# Fitting a nanobody to p53 and DNA damage-regulated protein 1

A phenylalanine on a strand of the target, p53 and DNA damage-regulated protein 1, sits among the nanobody's aromatic and aliphatic side chains. Beside it lies an acidic loop, and nearby helices offer tyrosines and aspartates.

Target sequence: MEYIPILTERERLAEDILTNKQLAIDYDRTRNTNREALAKLKKEPLNSQKNVWVNLGDFFVKLEKDNVKTYIEKDQKNLEKEISSLRDTIKQKTMELEKLETGEIKKMKGFELRGITANDLYNITGVNKEFGFDE

Starting nanobody: QVQLQESGGGLVQAGGSLRLSCAASGSNFIIRIMGWYRQAPGKEREFVAAILMTGVLLYRDSVKGRFTISRDNAKNTVYLQMNSLKPEDTAVYYCAASISQRGRSSLYWGQGTQVTVSS

Backbone model:
């Protein structure tokens, strides 16, 4: 068994996991911002206004209030699906990485490996708890 | 660093069509929102259209039904198909993108492309 192909696959999986976790963080922030926007649209002074200024991430736009509500509700529906899909993808890739590491450790017990380890994923643990990802 | 490159502007007769493109380039970035603003002489820059992270489309009321925004995620490119153009659509059109890098997002702008609609 060759070390180099296995280490490259571990690095690829680790990078995929980190990328998807970063995307999940971005989606969650948008979901929370949208929730706050919907709540504000129900209260004064926005409740009595026909047109409102909306912060869509970094985009600041003025739109009709009823259209804004519709766009945000549609976005919320899509975000729930995307976050759920990301959770599943992260869980699957994490399991694949653990299986690869477990098999690699078993075959390479007499050698010290330098490279990606469970400790290289340290920063992911905090995200797992926040988004409900299992370890 | 991330850059936005616009293309597709020009001169067109009223009732005509143009298609604008904007490509984002760089490394290690996530596009959250892409869209278009425009600025006519003597006026403030105004929102035209955007695509949200989830694919939701937003339009300024005055262009709804005439303009169509779309994107190609593989190319990090957004398109604005402008149909039934009116002299009032004459402006410099700017691509804008909300881009996340390392958990921080910023708004990026293109250089602008002139669209002129003659009567």
């Amino acid at each position: 068994m060759e070390y180099i192909p296995i280490l490259t696959e571990r690095e690829r999986l680790a990078e995929d996991i980190l990328t998807n976790k970063q995307l999940a963080i971005d989606y969650d922030r948008t979901r929370n911002t949208n929730r706050e926007a919907l709540a504000k649209l129900k209260k004064e002074p926005l409740n009595s206004q026909k047109n409102v200024w909306v912060n869509l991430g970094d985009f600041f736009v003025k739109l009709e209030k009823d259209n804004v509500k519709t766009y945000i509700e549609k976005d919320q529906k899509n975000l729930e699906k995307e976050i759920s899909s990301l959770r599943d993808t992260i869980k699957q890739k994490t399991m694949e990485l653990e299986k690869l590491e477990t098999g690699e450790i078993k075959k390479m017990k007499g050698f010290e490996l330098r490279g990606i380890t469970a400790n290289d994923l340290y920063n992911i643990t905090g995200v797992n708890k926040e988004f409900g990802f299992d370890e | 660093q991330v850059q936005l490159q616009e293309s597709g502007g020009g001169l067109v007769q009223a009732g005509g069509s143009l298609r604008l493109s904007c490509a984002a380039s760089g490394s290690n970035f996530i596009i959250r929102i892409m869209g278009w603003y425009r600025q006519a002489p003597g006026k403030e820059r105004e929102f035209v259209a955007a695509i949200l992270m989830t694919g939701v489309l937003l339009y300024r009321d005055s262009v709804k039904g005439r303009f169509t925004i779309s994107r190609d995620n593989a190319k990090n490119t957004v398109y604005l198909q402008m149909n039934s153009l009116k002299p009032e659509d004459t402006a410099v059109y700017y691509c804008a993108a909300s881009i996340s890098q390392r958990g921080r997002s910023s708004l990026y702008w293109g250089q602008g492309t002139q669209v002129t609609v003659s009567s």

All structures and outcomes here are computed predictions rather than laboratory measurements. Numbering is sequential along each chain and follows no antibody scheme. Each round makes replacements in the parent sequence, the best binder so far.

## Round 1

How does Gly35Trp/Leu107Met, in CDR1 and CDR3, compare with the start?

Result: It ranks far lower and is dropped. Binder Gly35 grazes target Phe59, while Leu107 rests against target Asp58 and Phe59. The variant cannot be placed reliably. Tryptophan may crowd the phenylalanine, but the two effects are not separated.

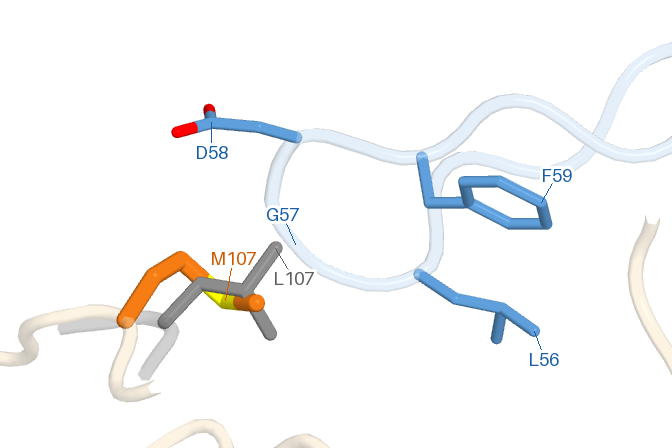
Leu107Met, with the old side chain gray, the new one orange, and target residues Leu56 to Phe59 blue. Throughout, dashed lines are the polar contacts of just the one model drawn; the text goes by what most predictions agree on, which may be fewer bonds.

## Round 2

What does Met53Phe/Leu57Trp do in CDR2?

Result: The pair ranks far lower, so the parent sequence stays. Binder Met53 lies against target Tyr27, and Leu57 only brushes target Tyr71. Rigid rings may fit poorly here, though there is no dependable model to check.

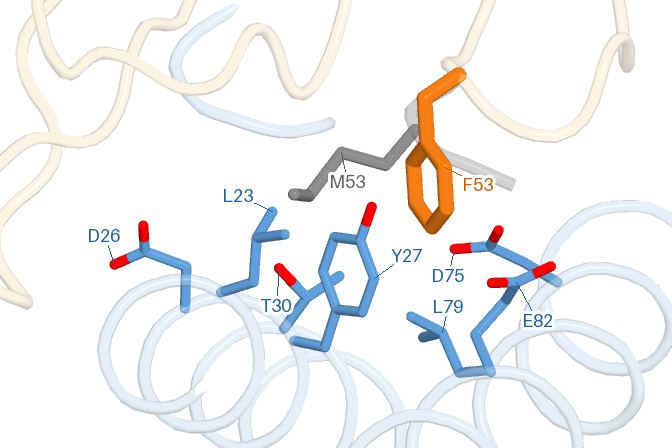
Met53Phe near target Leu23, Asp26 and Tyr27.

## Round 3

How does Ser105Arg fare in CDR3?

Result: It ranks about level and is not kept. Serine's hydrogen bond to target Asp58 gives way to a salt bridge with target Asp26. The arginine also approaches target Arg29, so repulsion may offset the attraction.

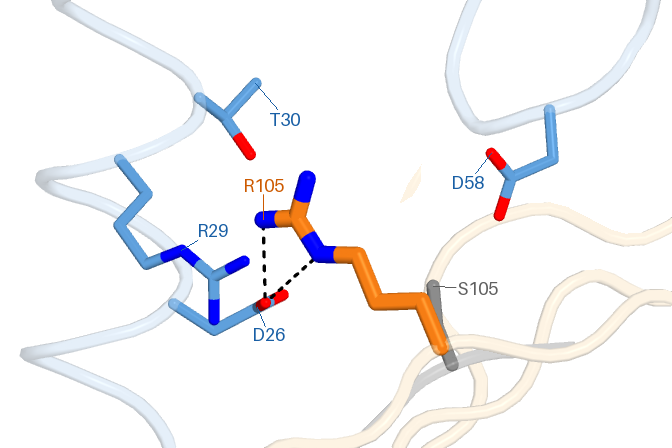
Ser105Arg with target Asp26, Arg29, Thr30 and Asp58.

## Round 4

What follows from Ile30Pro/Ser98Asp, in CDR1 and CDR3?

Result: This design ranks far lower and is discarded. Binder Ile30 skims target Asp26; Ser98 hydrogen-bonds to target Asp58 and touches Phe59. The new contacts are uncertain, but aspartate could repel Asp58 and proline could distort CDR1.

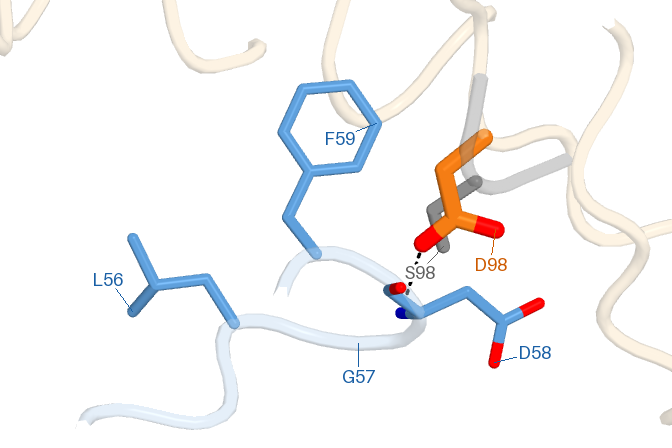
Ser98Asp beside target Gly57, Asp58 and Phe59.

## Round 5

Where does Leu58Met, in CDR2, rank?

Result: It ranks higher and becomes the parent sequence. Like leucine, methionine contacts target Leu56 and Tyr71. Binder Thr54 gains a hydrogen bond to target Asn78, and binder Val56 now meets Tyr71. A flexible, unbranched side chain may preserve the hydrophobic contact while letting its neighbours settle against the helix.

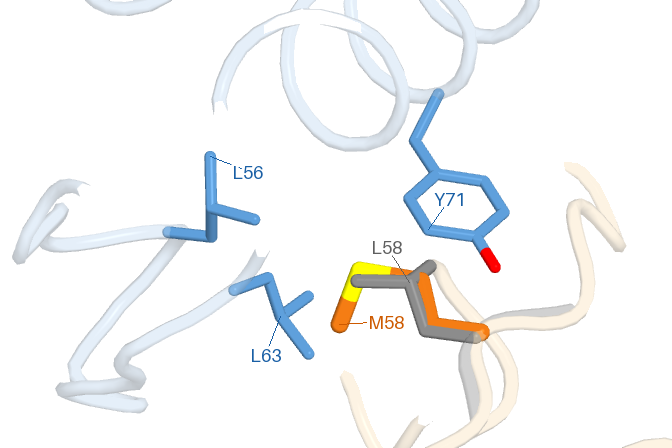
Leu58Met with target Leu56, Leu63 and Tyr71.

## Round 6

What happens with Ser98Gly/Arg104Gly in CDR3?

Result: The variant ranks far lower and is set aside. In the parent sequence, Ser98 hydrogen-bonds to target Asp58 and the Gly57 backbone, whereas Arg104 has no consistent partner. No convincing complex emerges. Losing the hydroxyl could matter, as could loosening the loop with two glycines.

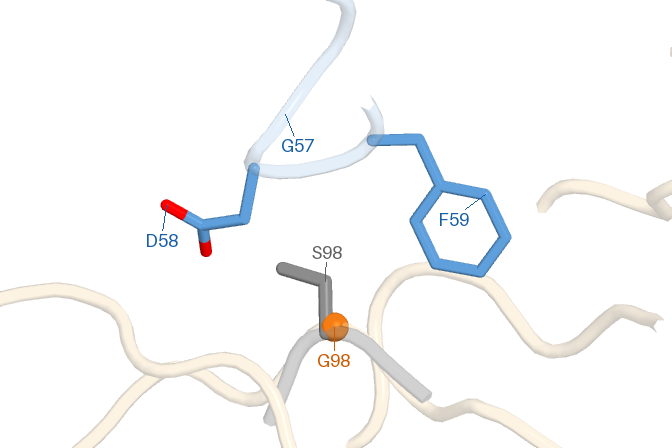
Ser98Gly, overlaid on the earlier design's pose, with target Gly57, Asp58 and Phe59.

## Round 7

How does Leu52Phe/Met53Arg perform in CDR2?

Result: The pair ranks higher, and both replacements carry forward. Binder Phe52 keeps leucine's contact with target Asp75. Where Met53 touches target Asp26 and Tyr27, Arg53 lies along target Leu23 and Tyr27 and hydrogen-bonds to the tyrosine. Arginine's long stem and polar tip plausibly suit that surface, although neither replacement can be credited alone.

Elsewhere, binder Met58 reaches target Leu63, binder Thr54 switches to a backbone hydrogen bond with target Asn78, and binder Gly103 loses its bond to target Arg29.

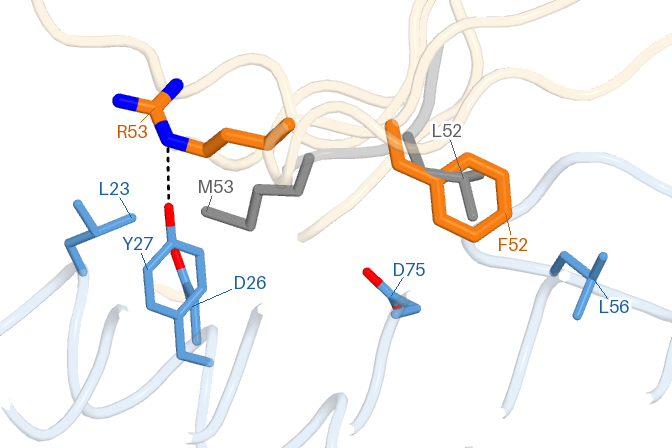
Leu52Phe/Met53Arg among target Leu23, Asp26, Tyr27, Leu56 and Asp75.

## Round 8

What is the effect of Leu57Pro in CDR2?

Result: The rank is essentially unchanged, and leucine stays. Either residue makes only glancing contact with target Tyr71, which may explain the tolerance. Other contacts shift: binder Ile30 gains target Gln22 and Asp26, while binder Arg32 loses its salt bridge to target Asp58.

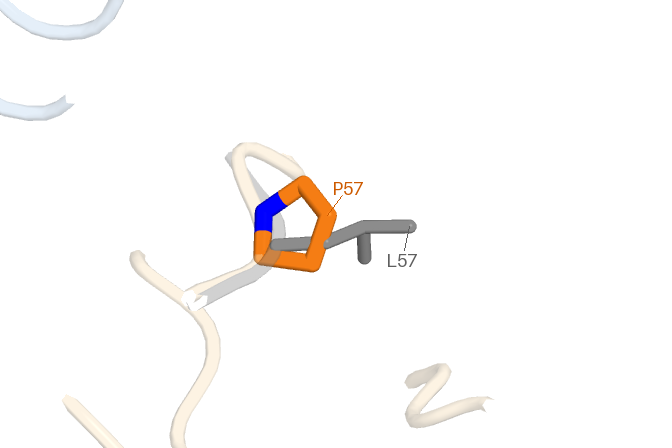
Leu57Pro, with no target residue close enough to draw.

## Round 9

How does the design respond to Ala96Thr in CDR3?

Result: It ranks far lower, so alanine remains. Binder Ala96 sets its methyl group against target Phe59. The variant has no trustworthy placement, but a larger, branched, partly polar side chain probably fits badly against this ring.

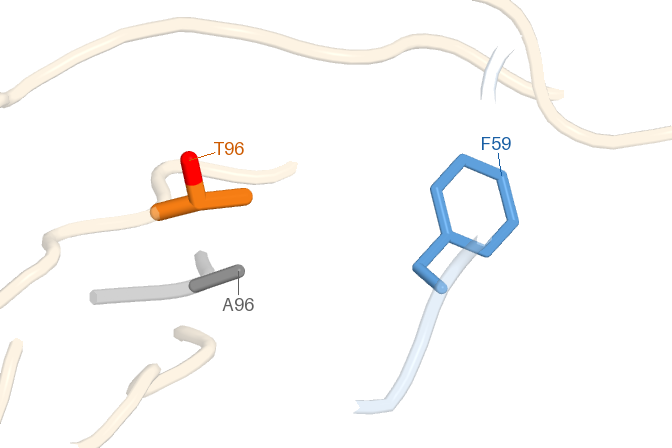
Ala96Thr beside target Phe59.

## Round 10

What comes of Ser98Val/Ser105Arg in CDR3?

Result: Ranking far lower, the pair is rejected. Both binder serines hydrogen-bond to target Asp58; the variant's contacts are unresolved. Ser105Arg alone is neutral in round 3, which casts suspicion on valine's lack of a hydroxyl, although the parent sequence has since changed.

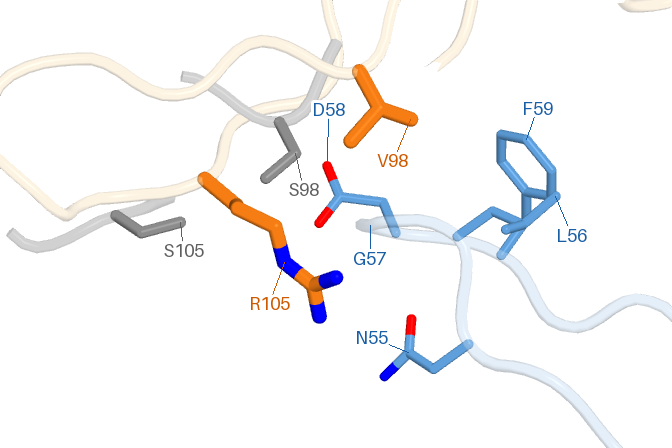
Ser98Val/Ser105Arg along target residues Asn55 to Phe59.

## Round 11

How does Arg53Val/Leu107His, in CDR2 and CDR3, compare?

Result: The parent sequence stands, as this variant ranks far lower. Its geometry is uncertain. Valine cannot reproduce arginine's hydrogen bond to target Tyr27 and may fall short of target Leu23. Histidine is more polar than leucine and may suit target Phe59 less.

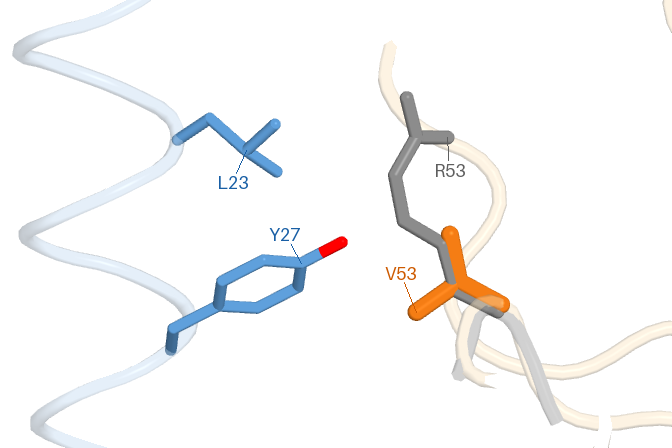
Arg53Val, overlaid on the earlier design's pose, with target Leu23 and Tyr27.

## Round 12

What does Val56Ser change in CDR2?

Result: It ranks far lower and is not adopted. Valine nestles against target Tyr71, Lys74 and Asp75. Serine keeps only Asp75 of these, hydrogen-bonding to it and to target Asn78. Binder Phe52 also leaves Asp75, and binder Thr54 loses its backbone bond to Asn78. The new hydrogen bonds apparently cannot replace valine's nonpolar fit.

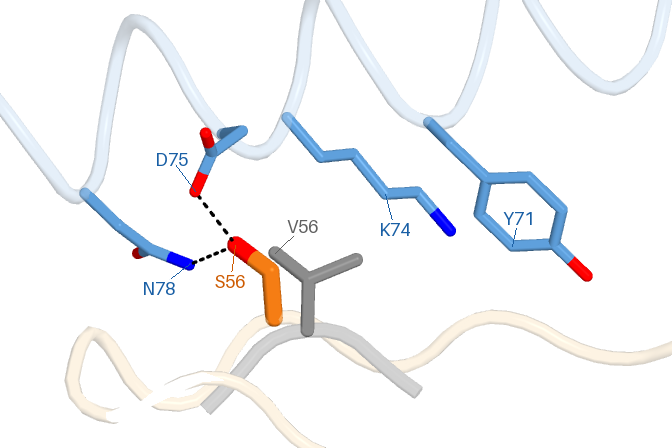
Val56Ser with target Tyr71, Lys74, Asp75 and Asn78.

## Round 13

Where does Arg32Leu/Thr54Ala, in CDR1 and CDR2, land?

Result: It ranks far lower, and neither replacement is kept. Binder Arg32 bonds to target Thr30 and pairs with target Asp58; binder Thr54 bonds to target Asp75 and Asn78. The variant cannot be modelled confidently, but both replacements remove polar groups, and either loss could be costly.

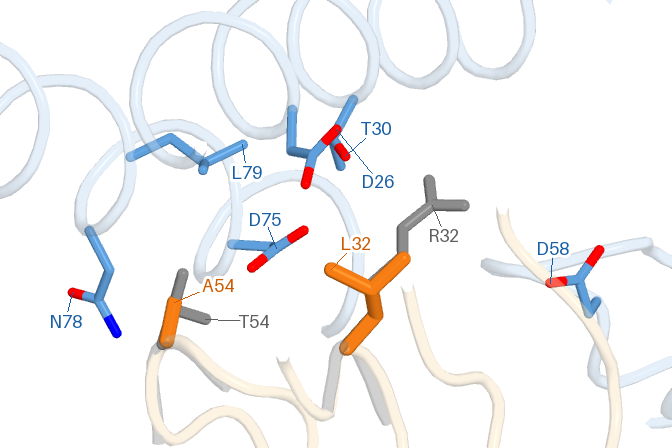
Arg32Leu/Thr54Ala, overlaid on the earlier design's pose, near target Thr30, Asp58, Asp75 and Asn78.

## Round 14

How does Arg32Lys/Ile33Glu fare in CDR1?

Result: This combination ranks far lower and is dropped. No reliable arrangement is found. Lysine retains the charge that pairs with target Asp58, with different geometry. Glutamate puts an acid where isoleucine meets target Leu56, Gly57 and Phe59. Burying that charge is a plausible penalty, though it is not tested alone.

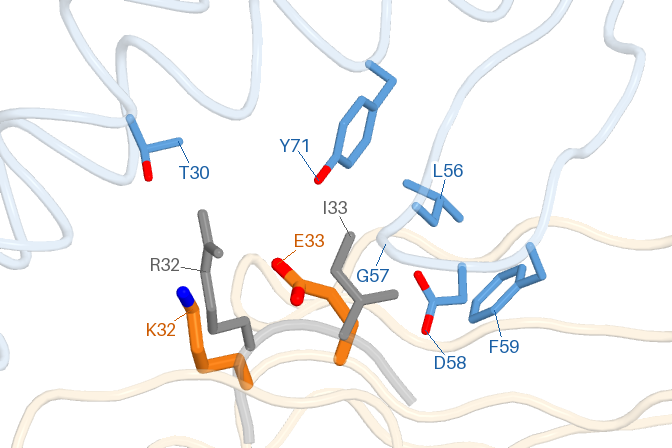
Arg32Lys/Ile33Glu near target Thr30, Leu56, Asp58 and Phe59.

## Round 15

What happens with Thr54Tyr/Ser100Asn, in CDR2 and CDR3?

Result: The design ranks far lower, leaving the parent sequence in place. Binder Thr54 fits against target Asp75, Asn78 and Leu79, and binder Ser100 hydrogen-bonds to target Asp26. Larger side chains may disrupt either site, but the complex is too uncertain to tell.

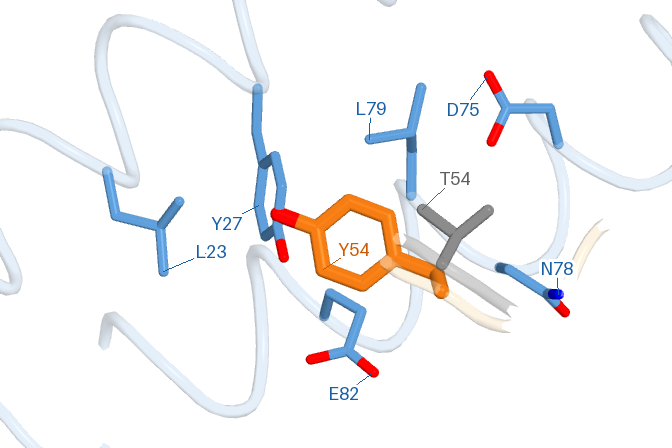
Thr54Tyr, overlaid on the earlier design's pose, near target Asp75, Asn78 and Leu79.

## What this target wants

The best design, Leu52Phe/Met53Arg/Leu58Met, ranks far higher than the start, and its interface is predicted with moderate confidence.

Final sequence: QVQLQESGGGLVQAGGSLRLSCAASGSNFIIRIMGWYRQAPGKEREFVAAIFRTGVLMYRDSVKGRFTISRDNAKNTVYLQMNSLKPEDTAVYYCAASISQRGRSSLYWGQGTQVTVSS

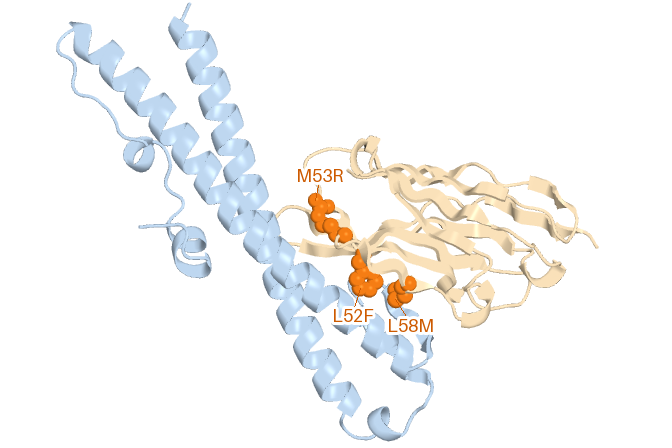
The final complex, with the target pale blue, the binder pale orange, and side chains that differ from the start as orange spheres.

Around target Phe59, the predictions favor a close, largely nonpolar shell of binder Ile33, Tyr37, Phe47, Ala50, Ala96 and Leu107, with position 96 kept small. At target Asp58, they favor a positive charge and small hydrogen-bond donors, supplied by binder Arg32, Ser98 and Ser105.

Against the target's helices, the favored CDR2 has flexible Met58, nonpolar Val56, compact polar Thr54, and Phe52 together with Arg53. Binder positions 57 and 105 each tolerate the replacement tried alone.

The predictions most directly disfavor threonine at binder position 96 and serine at 56. Paired replacements also caution against acids near target Asp58, large rings at binder positions 35 and 54, and losing the binder's Ser98 hydroxyl.